# Computed effects of paired and grouped replacements in a nanobody against an archaeal L7Ae-family protein

## The starting design and how it sat

The target was an archaeal protein of the ribosomal L7Ae/L30e/S12e/Gadd45 family, of which many members, L7Ae among them, bind RNA. The binder was a nanobody of 118 residues. Structures and binding effects alike were computed with a model, not measured, so whether any of these designs truly binds is unknown. Both chains are numbered sequentially from their first residue, not by an antibody scheme.

Target sequence: MIDLIKEVKDTLKDGKVVLGAEQTTKLMKQGKLNKVFLSSNCKEDVQKDLQKYAKISKVKLVNLSIPNKELGIICKKPFSISMIGVLE

Starting nanobody sequence: QVQLQESGGGLVQAGGSLRLSCAASGTIFSRLAMGWYRQAPGKERELVAGIDRDGDTYYADSVKSRFTISRDNAKNTVYLQMNSLKPEDTAVYYCAAYDYRNLRNPYWGQGTQVTVSS

Backbone model:
């Protein structure tokens, strides 16, 4: 059984991440990401657009079972986070 | 460059109240997410409360229902209303500002001391 929350925490410790939809989408379009973690409640239109770019850039999309507010807590940030981009 | 200045700290008896303010300059305040962190001696800095640019709020379990974060975009200021203060709330309180270009690394204020005596 893969522990996706542990993977997120380990990735955050490594420090090669960007947080939030805006930076994640920008770097995906530039081909600088290998993976994106998505909160369970990422908006449908955002997720649909992300899937298009992920196919072109061959980025792995990982759907988490936790909502954006809980992901913000895991990242120790005072805001909700719907996606985390993992750099190359 | 974003500059943050906290105020409103001080010494207060347990059960009392304080209101912290954090004034921001050097950027478009309404586009920032804002947070309050605190650090007690010998402990790591911890998130206390947050407010994003849309006004959604965030609270640590330890301060829920006692603390209220708010923002006034016209005054470029974030507030932390602290009620029912306890000695364990004693810490240096830091204002943090997050820009979309780097949500990992905030700008920090210099901090304001809050001391709650029994």
């Amino acid at each position: 059984m893969i522990d996706l929350i542990k993977e997120v925490k380990d990735t955050l410790k490594d420090g090669k991440v960007v947080l939030g939809a805006e930076q994640t989408t920008k770097l995906m379009k530039q081909g600088k990401l290998n993976k994106v973690f998505l909160s369970s409640n990422c908006k449908e239109d955002v997720q649909k657009d992300l899937q298009k770019y992920a196919k072109i850039s061959k980025v792995k999309l990982v759907n988490l079972s936790i909502p954006n507010k809980e992901l913000g807590i895991i990242c120790k940030k005072p805001f909700s986070i719907s996606m985390i981009g993992v750099l190359e | 460059q974003v500059q943050l200045q906290e105020s409103g700290g001080g010494l207060v008896q347990a059960g009392g109240s304080l209101r912290l303010s954090c004034a921001a300059s050097g950027t478009i305040f309404s586009r920032l997410a804002m947070g309050w962190y605190r650090q007690a001696p010998g402990k790591e800095r911890e998130l206390v409360a947050g407010i994003d640019r849309d006004g959604d709020t965030y609270y640590a379990d330890s301060v829920k229902s006692r603390f209220t974060i708010s923002r006034d975009n016209a005054k470029n200021t974030v507030y932390l209303q602290m009620n029912s203060l306890k000695p364990e709330d004693t810490a240096v309180y830091y204002c943090a500002a997050y820009d979309y270009r780097n949500l990992r690394n905030p700008y920090w204020g210099q901090g304001t001391q809050v001391t709650v005596s029994s």

In the starting model, the third CDR loop of the nanobody made the broadest contact. Its Tyr98 lay against target Lys77, Pro78 and Phe79, and its Leu103 against Leu19 and Phe79. Its Arg104 packed on Gly15, Val17 and Leu19, with a side-chain hydrogen bond to the backbone of Gly15 and a backbone hydrogen bond to Lys77. From CDR2, Tyr58 covered Lys69, Ile73 and Pro78. Ala33 in CDR1 touched Phe79, while the framework residues Leu47 and Tyr37 met Pro78 and the backbone of Lys76. Each variant below was built on the working design, meaning the best one so far.

## Tyr58Asn and Arg104Leu

In our computational screen, Tyr58Asn with Arg104Leu was predicted to strengthen binding, and the pair entered the working design. Asn58 kept contact with Pro78 and added a side-chain hydrogen bond to its backbone, but gave up Lys69 and Ile73. Leu104 stayed on Val17 and Leu19 and kept the backbone bond to Lys77. A nonpolar side chain probably suits those two residues better than a charged one. Binder Arg53 also gained a salt bridge with target Glu22. The two effects cannot be separated.

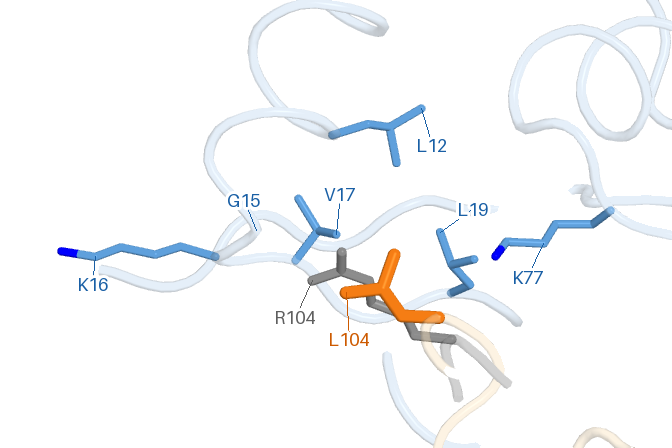
Close-up of Arg104Leu, old side chain gray, new one orange, with target residues including Val17, Leu19 and Lys77 in blue. Only one of the repeated predictions is pictured each time, with dashes for its possible hydrogen bonds; the text follows the consensus of the predictions, so the two can differ.

## Met34Ile and Tyr98Met

As a result of Met34Ile and Tyr98Met, predicted affinity decreased greatly, and the working design stood. Met34 had only grazed Pro78, whereas Tyr98 lay across Lys77, Pro78 and Phe79. The model no longer placed the binder with confidence, so no new contacts can be read. Loss of the aromatic ring at 98 is a plausible cause, though Ile34 came with it.

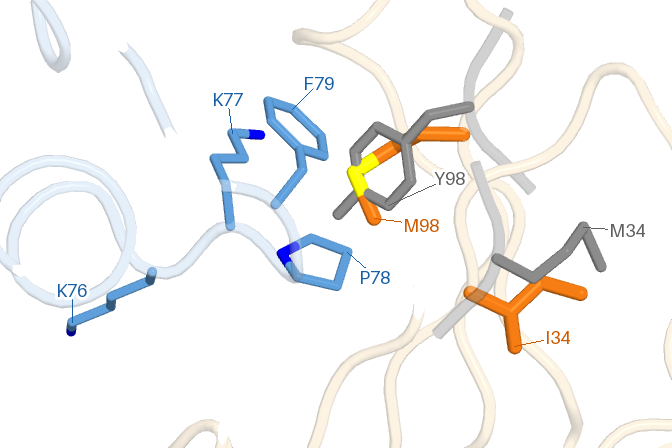
Close-up of Tyr98Met and Met34Ile near target Lys76, Lys77, Pro78 and Phe79.

## Tyr98Phe and Leu104Asn

Summary line: Tyr98Phe with Leu104Asn and predicted binding to the target. Direction: none to speak of. The working design was kept. Phe98 held all three of Tyr98's contacts, which suggests that the ring mattered more than the hydroxyl. Asn104 exchanged packing on Val17 and Leu19 for side-chain hydrogen bonds to their backbones, and lost its own backbone bond to Lys77. Contacts with Glu22 from Arg53 and Tyr100 also disappeared, with no clear predicted cost.

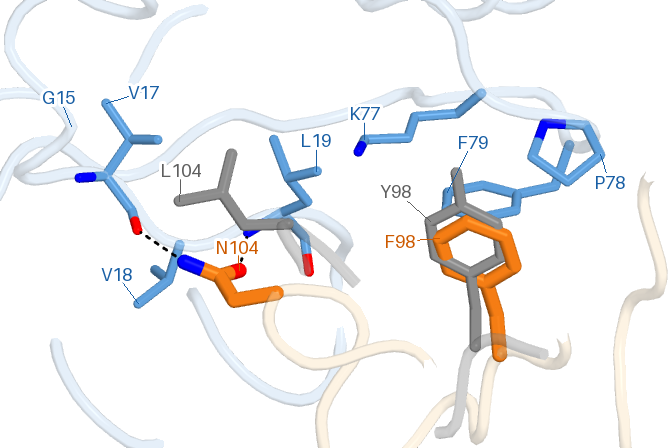
Close-up of Tyr98Phe and Leu104Asn, with target residues including Val17, Leu19, Lys77 and Phe79.

## Gly50Tyr, Tyr98Asp and Leu103Ile

In our computational screen, the combination of Gly50Tyr, Tyr98Asp and Leu103Ile was predicted to weaken binding severely, and it was not carried forward. Gly50, in CDR2, had made only slight contact with Pro78; Tyr98 and Leu103 had both packed on Phe79. The model could not settle on a reliable placement. Asp98 would have put a charge where an aromatic ring had met Phe79, a likely mismatch, but any of the three could have contributed.

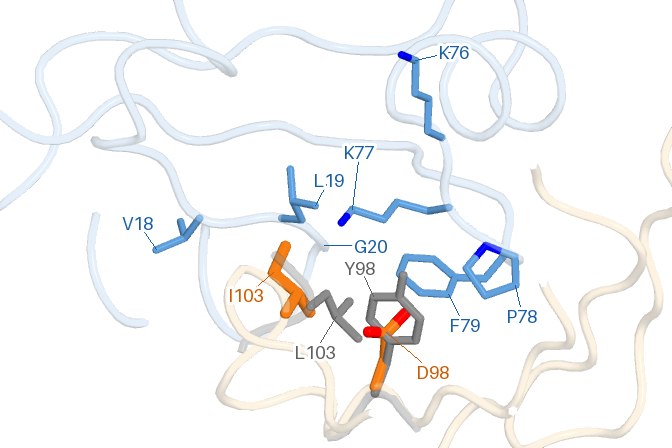
Close-up of Leu103Ile and Tyr98Asp, laid onto the earlier design's pose, near target Leu19, Lys77, Pro78 and Phe79.

## Asp52Met and Tyr98Gln

As a result of Asp52Met and Tyr98Gln, predicted affinity fell far below that of the working design, which remained in place. Asp52, in CDR2, had scarcely met Phe79, so the larger known contact at stake was Tyr98's. Gln98 is polar and has no ring to lay against Pro78 and Phe79, which may explain the loss. No trustworthy pose emerged to test that, and Met52 was not examined alone.

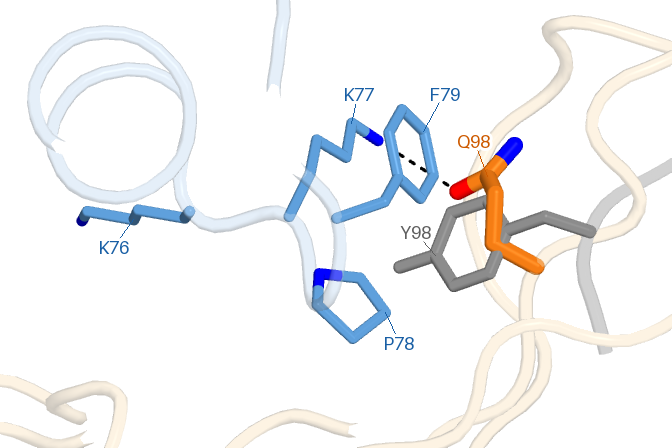
Close-up of Tyr98Gln near target Lys76, Lys77, Pro78 and Phe79.

## Tyr100Arg and Leu104Arg

Summary line: Tyr100Arg with Leu104Arg and predicted binding to the target. Direction: downward. The working design was unchanged. Arg100 formed a salt bridge with Glu22, where Tyr100 had packed, but Arg53 lost its own, so the charge pairing moved rather than grew. Arg104 kept its backbone bond to Lys77 and reached the backbone of Leu12, yet no longer packed on Leu19. Its charge was probably a poorer match for this largely nonpolar patch than Leu104.

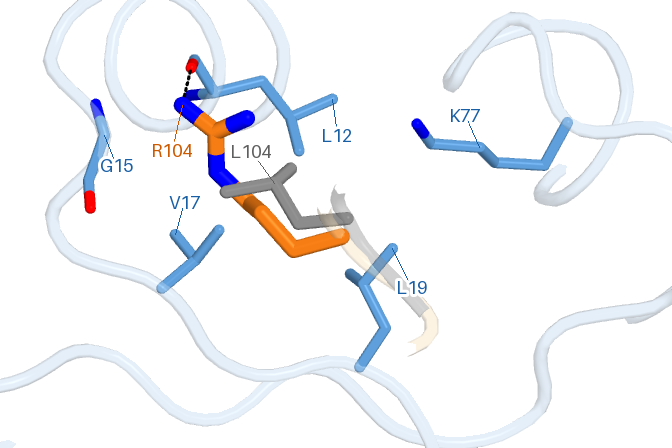
Close-up of Leu104Arg, with target Leu12, Gly15, Val17, Leu19 and Lys77.

## Ala33Asn and Asn58Ile

In our computational screen, Ala33Asn with Asn58Ile was predicted to strengthen binding, and both replacements were carried forward. Asn33 still packed on Phe79, as Ala33 had. Ile58 gave up the hydrogen bond to Pro78 but spread over Lys69, Ile73 and Phe79, while Leu47 gained contact with Lys77. Ile58's nonpolar surface may have suited Ile73 and Phe79, although the share owed to Asn33 is unknown.

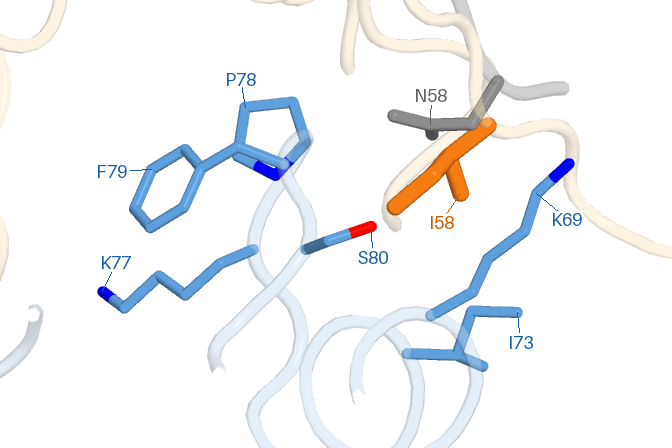
Close-up of Asn58Ile, with target residues including Lys69, Ile73, Pro78 and Phe79.

## Arg53Val and Ile58Thr

As a result of Arg53Val and Ile58Thr, predicted affinity decreased, and the working design stood. Arg53 had formed a salt bridge with Glu22; Val53, which carries no charge, found no lasting partner. Thr58 retained only a marginal touch on Pro78 in place of Ile58's contacts with Lys69, Ile73 and Phe79. Both sites lost contact, so the drop cannot be divided between them.

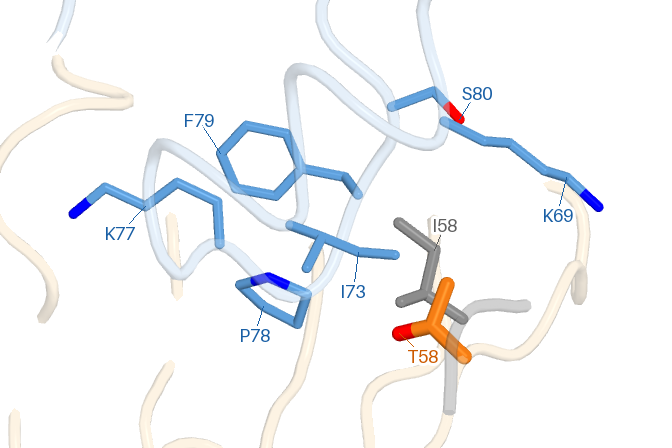
Close-up of Ile58Thr, with target residues including Lys69, Ile73, Pro78 and Phe79.

## Gly35Asp and Leu103Gln

Summary line: Gly35Asp with Leu103Gln and predicted binding to the target. Direction: steeply downward. Neither was kept. Gly35, in CDR1, had only brushed Pro78, while Leu103 had packed on Leu19 and Phe79. With both replaced, the model lost confidence in the binding pose. Asp35 introduced both a charge and a side chain where there had been none, which may have been disruptive, but Gln103 could also have contributed.

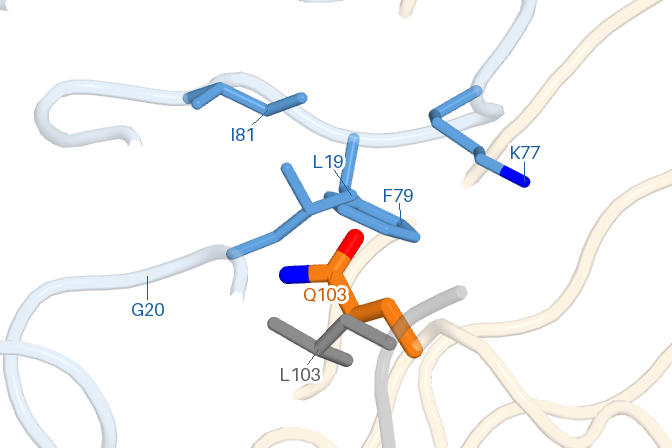
Close-up of Leu103Gln, laid onto the earlier design's pose, near target Leu19, Lys77, Phe79 and Ile81.

## Leu103Gln and Leu104Phe

In our computational screen, Leu103Gln with Leu104Phe was predicted to weaken binding, and the working design was retained. Here Gln103 still packed on Leu19 and Phe79 in a confident pose, so this replacement does not always abolish one. Its backbone also bonded to Lys77, while Phe104 kept Val17 and Leu19 but lost that same bond. Glu44 even gained a salt bridge with Lys76, and Leu47 gained packing on Ile73 and Lys76. A polar side chain between Leu19 and Phe79 may have been the poorer fit; the contact list alone does not show why the variant fell.

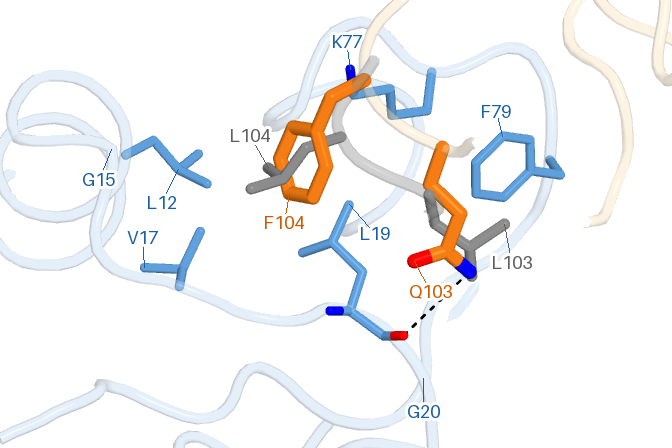
Close-up of Leu104Phe and Leu103Gln, with target residues including Val17, Leu19, Lys77 and Phe79.

## Ile51Pro and Leu103Pro

As a result of Ile51Pro and Leu103Pro, predicted affinity dropped sharply, and neither replacement was adopted. The contacts changed little: Pro51 still skimmed Pro78, Pro103 still packed on Leu19 and Phe79, and Ile58 gained Pro78. Leu104, however, lost its backbone bond to Lys77. Proline restricts the backbone, which may have strained one or both loops, but the contacts do not account for so large a fall.

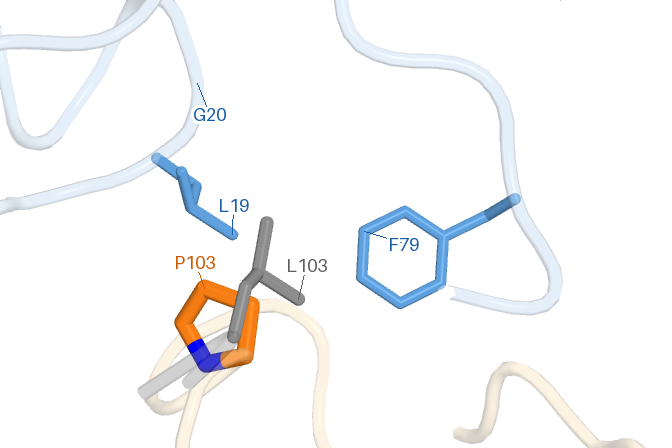
Close-up of Leu103Pro, with target Leu19, Gly20 and Phe79.

## Gly35Leu and Tyr100Asp

Summary line: Gly35Leu with Tyr100Asp and predicted binding to the target. Direction: strongly downward. The working design continued unchanged. Tyr100 had packed on Glu22, and Asp100 would have faced that residue with a like negative charge, a probable source of repulsion. Leu35 also added bulk at a position that had barely met Pro78. The pose became unreliable, leaving the two effects entangled.

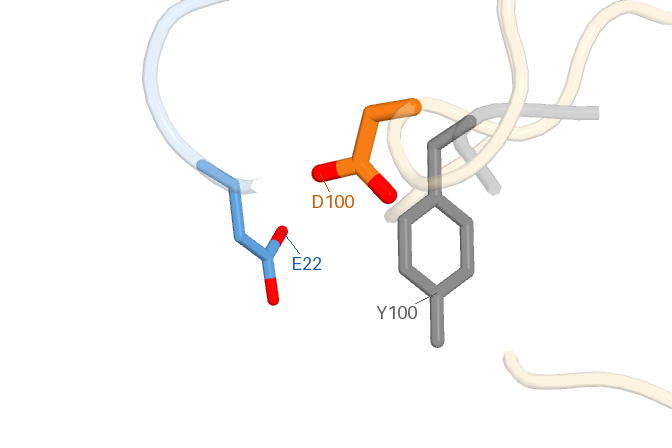
Close-up of Tyr100Asp near target Glu22.

## Tyr98Asn, Arg101Ser and Leu103Asn

In our computational screen, the trio Tyr98Asn, Arg101Ser and Leu103Asn was predicted to weaken binding greatly, and it was set aside. Asn98 touched only Phe79, having lost Lys77 and Pro78, as might be expected of a smaller side chain without a ring. Asn103 kept Leu19 and Phe79, and Ser101 made a backbone hydrogen bond to Gln23, which Arg101 had hardly contacted. Ile51 gained a backbone-to-backbone bond with Pro78, and Ile58 packed there too, but Leu104 lost Leu19. The new bonds evidently did not compensate.

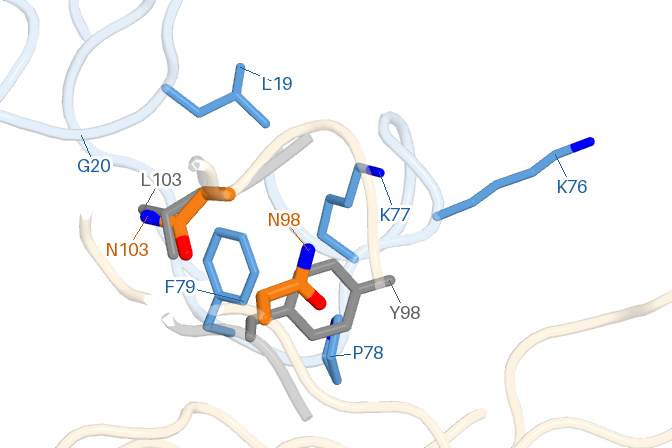
Close-up of Leu103Asn and Tyr98Asn, with target residues including Leu19, Lys77, Pro78 and Phe79.

## Arg53Leu and Leu103Val

As a result of Arg53Leu and Leu103Val, predicted affinity decreased, and the working design held its place. Leu53 could not replace the salt bridge to Glu22 and made no stable contact of its own. Val103 still met Leu19 and Phe79, but the backbone bond from Leu104 to Lys77 was lost. New contacts from Glu44 to Lys76, Leu47 to Ile73 and Ile58 to Pro78 did not offset the decline. The missing charge at 53 is a likely contributor, not an isolated cause.

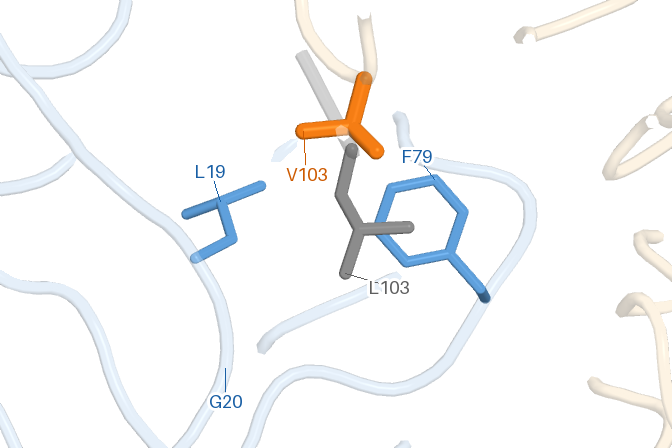
Close-up of Leu103Val, with target Leu19, Gly20 and Phe79.

## Thr57Phe and Leu104Met

Summary line: Thr57Phe with Leu104Met and predicted binding to the target. Direction: essentially none. The working design was not altered. Residue 57 bonded to Lys69 through its backbone, and that bond survived the change of side chain. Met104 preserved Leu104's contacts with Val17, Leu19 and Lys77 and added Leu12. Both side chains at 104 are nonpolar, which probably explains how readily one stood in for the other.

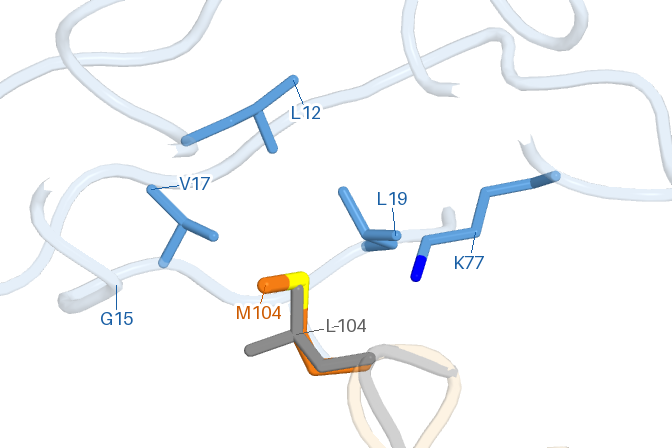
Close-up of Leu104Met, with target Leu12, Gly15, Val17, Leu19 and Lys77.

## Tyr98Arg and Tyr100Arg

In our computational screen, Tyr98Arg with Tyr100Arg was predicted to weaken binding profoundly, and the pair was not retained. Arg98 would have brought a positive charge close to Lys77 in place of a ring, a likely clash of like charges. Arg100 had earlier paired with Glu22 in a confident pose, which turns suspicion towards Arg98 without proving it. This time no dependable pose was found.

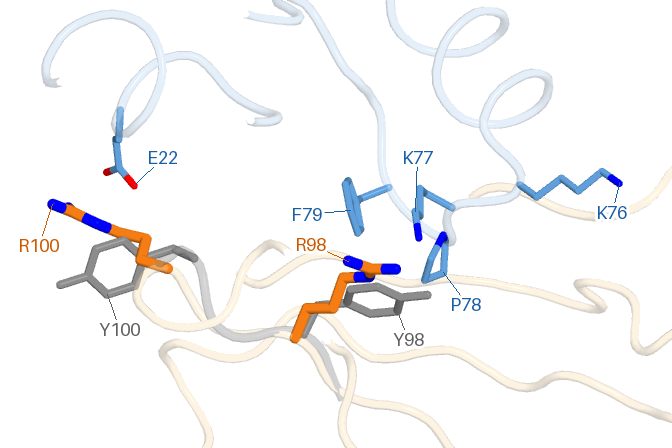
Close-up of Tyr98Arg and Tyr100Arg, laid onto the earlier design's pose, near target Glu22, Lys77, Pro78 and Phe79.

## Gly50Ala, Ile58Asn and Tyr98Trp

As a result of Gly50Ala, Ile58Asn and Tyr98Trp, predicted affinity increased, and all three replacements joined the working design. Trp98 packed on Pro78 and Phe79, though no longer on Lys77, and Ala50 settled on Pro78. Asn58 restored the side-chain bond to Pro78's backbone at the cost of Ile58's packing. Contacts from Tyr37 to Lys76, Leu47 to Lys77 and Thr57 to Lys69 were lost. Trp98's broad aromatic surface may have helped, but the gain belongs to the group.

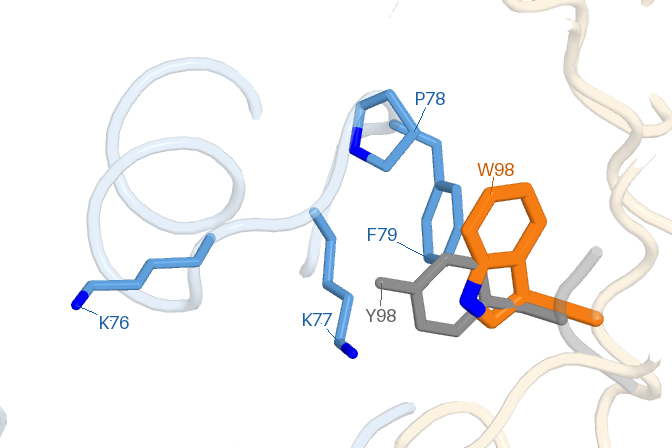
Close-up of Tyr98Trp, with target Lys76, Lys77, Pro78 and Phe79.

## Asn33Asp and Ala50Leu

Summary line: Asn33Asp with Ala50Leu and predicted binding to the target. Direction: far downward. The working design was left as it was. Asn33 had packed on Phe79 and Ala50 on Pro78. Asp33 would have set a negative charge against a nonpolar ring, a plausible fault, while Leu50 was bulkier than Ala50. With no credible pose, neither can be singled out.

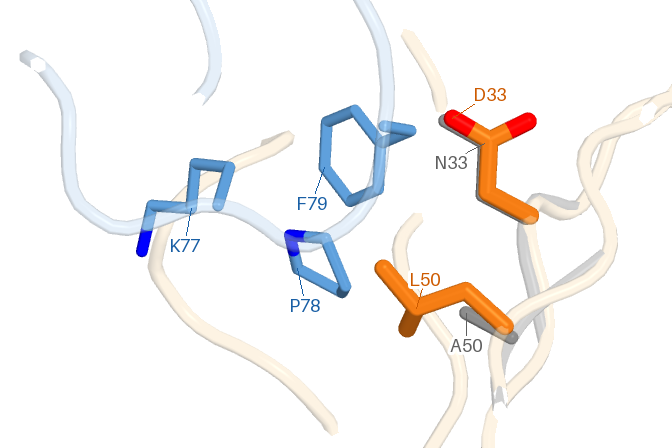
Close-up of Ala50Leu and Asn33Asp, laid onto the earlier design's pose, near target Lys77, Pro78 and Phe79.

## The final design

The best design overall was the one carrying Gly50Ala, Ile58Asn and Tyr98Trp. Relative to the start it held Ala33Asn, Gly50Ala, Tyr58Asn, Tyr98Trp and Arg104Leu, and its predicted binding was far stronger.

Final nanobody sequence: QVQLQESGGGLVQAGGSLRLSCAASGTIFSRLNMGWYRQAPGKERELVAAIDRDGDTNYADSVKSRFTISRDNAKNTVYLQMNSLKPEDTAVYYCAAWDYRNLLNPYWGQGTQVTVSS

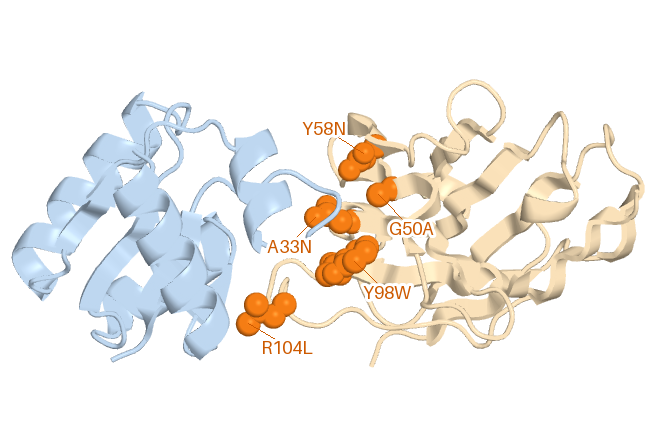
The whole final complex, target pale blue and binder pale orange, with the side chains that differ from the start as orange spheres.

## What this target wants from a binder

The predictions favored a binder that covers Pro78 and Phe79 with an aromatic side chain, fills the neighboring Val17 and Leu19 patch with nonpolar ones, and meets Glu22 at the edge.

Position 98 gave the most consistent pattern. Tyr, Phe and Trp all accompanied sound predictions, whereas Met, Asp, Gln, Asn and Arg each came with a large loss, though always alongside other replacements. Leu served best at 103: Ile, Gln, Pro, Asn and Val never accompanied a gain, even where contacts with Leu19 and Phe79 survived. At 104, Leu or Met was favored over Arg. Asn was tolerated there beside Phe98, so the need for a nonpolar group is a preference, not a rule.

Near Glu22, the predictions favored keeping Arg53 and Tyr100. Both uncharged replacements at 53 came with weaker binding, yet one variant lost that salt bridge without clear cost, so its value remains uncertain. A negative charge at 100 is best avoided.

Around Pro78, small residues were favored at 35 and 50, since bulkier ones there came with lost poses. Asn33 appeared in the best design, while Asp33 accompanied a collapse. Position 58 was less decided: Asn and Ile each arrived with improvements, by hydrogen bonding and by packing respectively, while Thr, which did little of either, did not. Where replacements came together, these remain leads to test singly.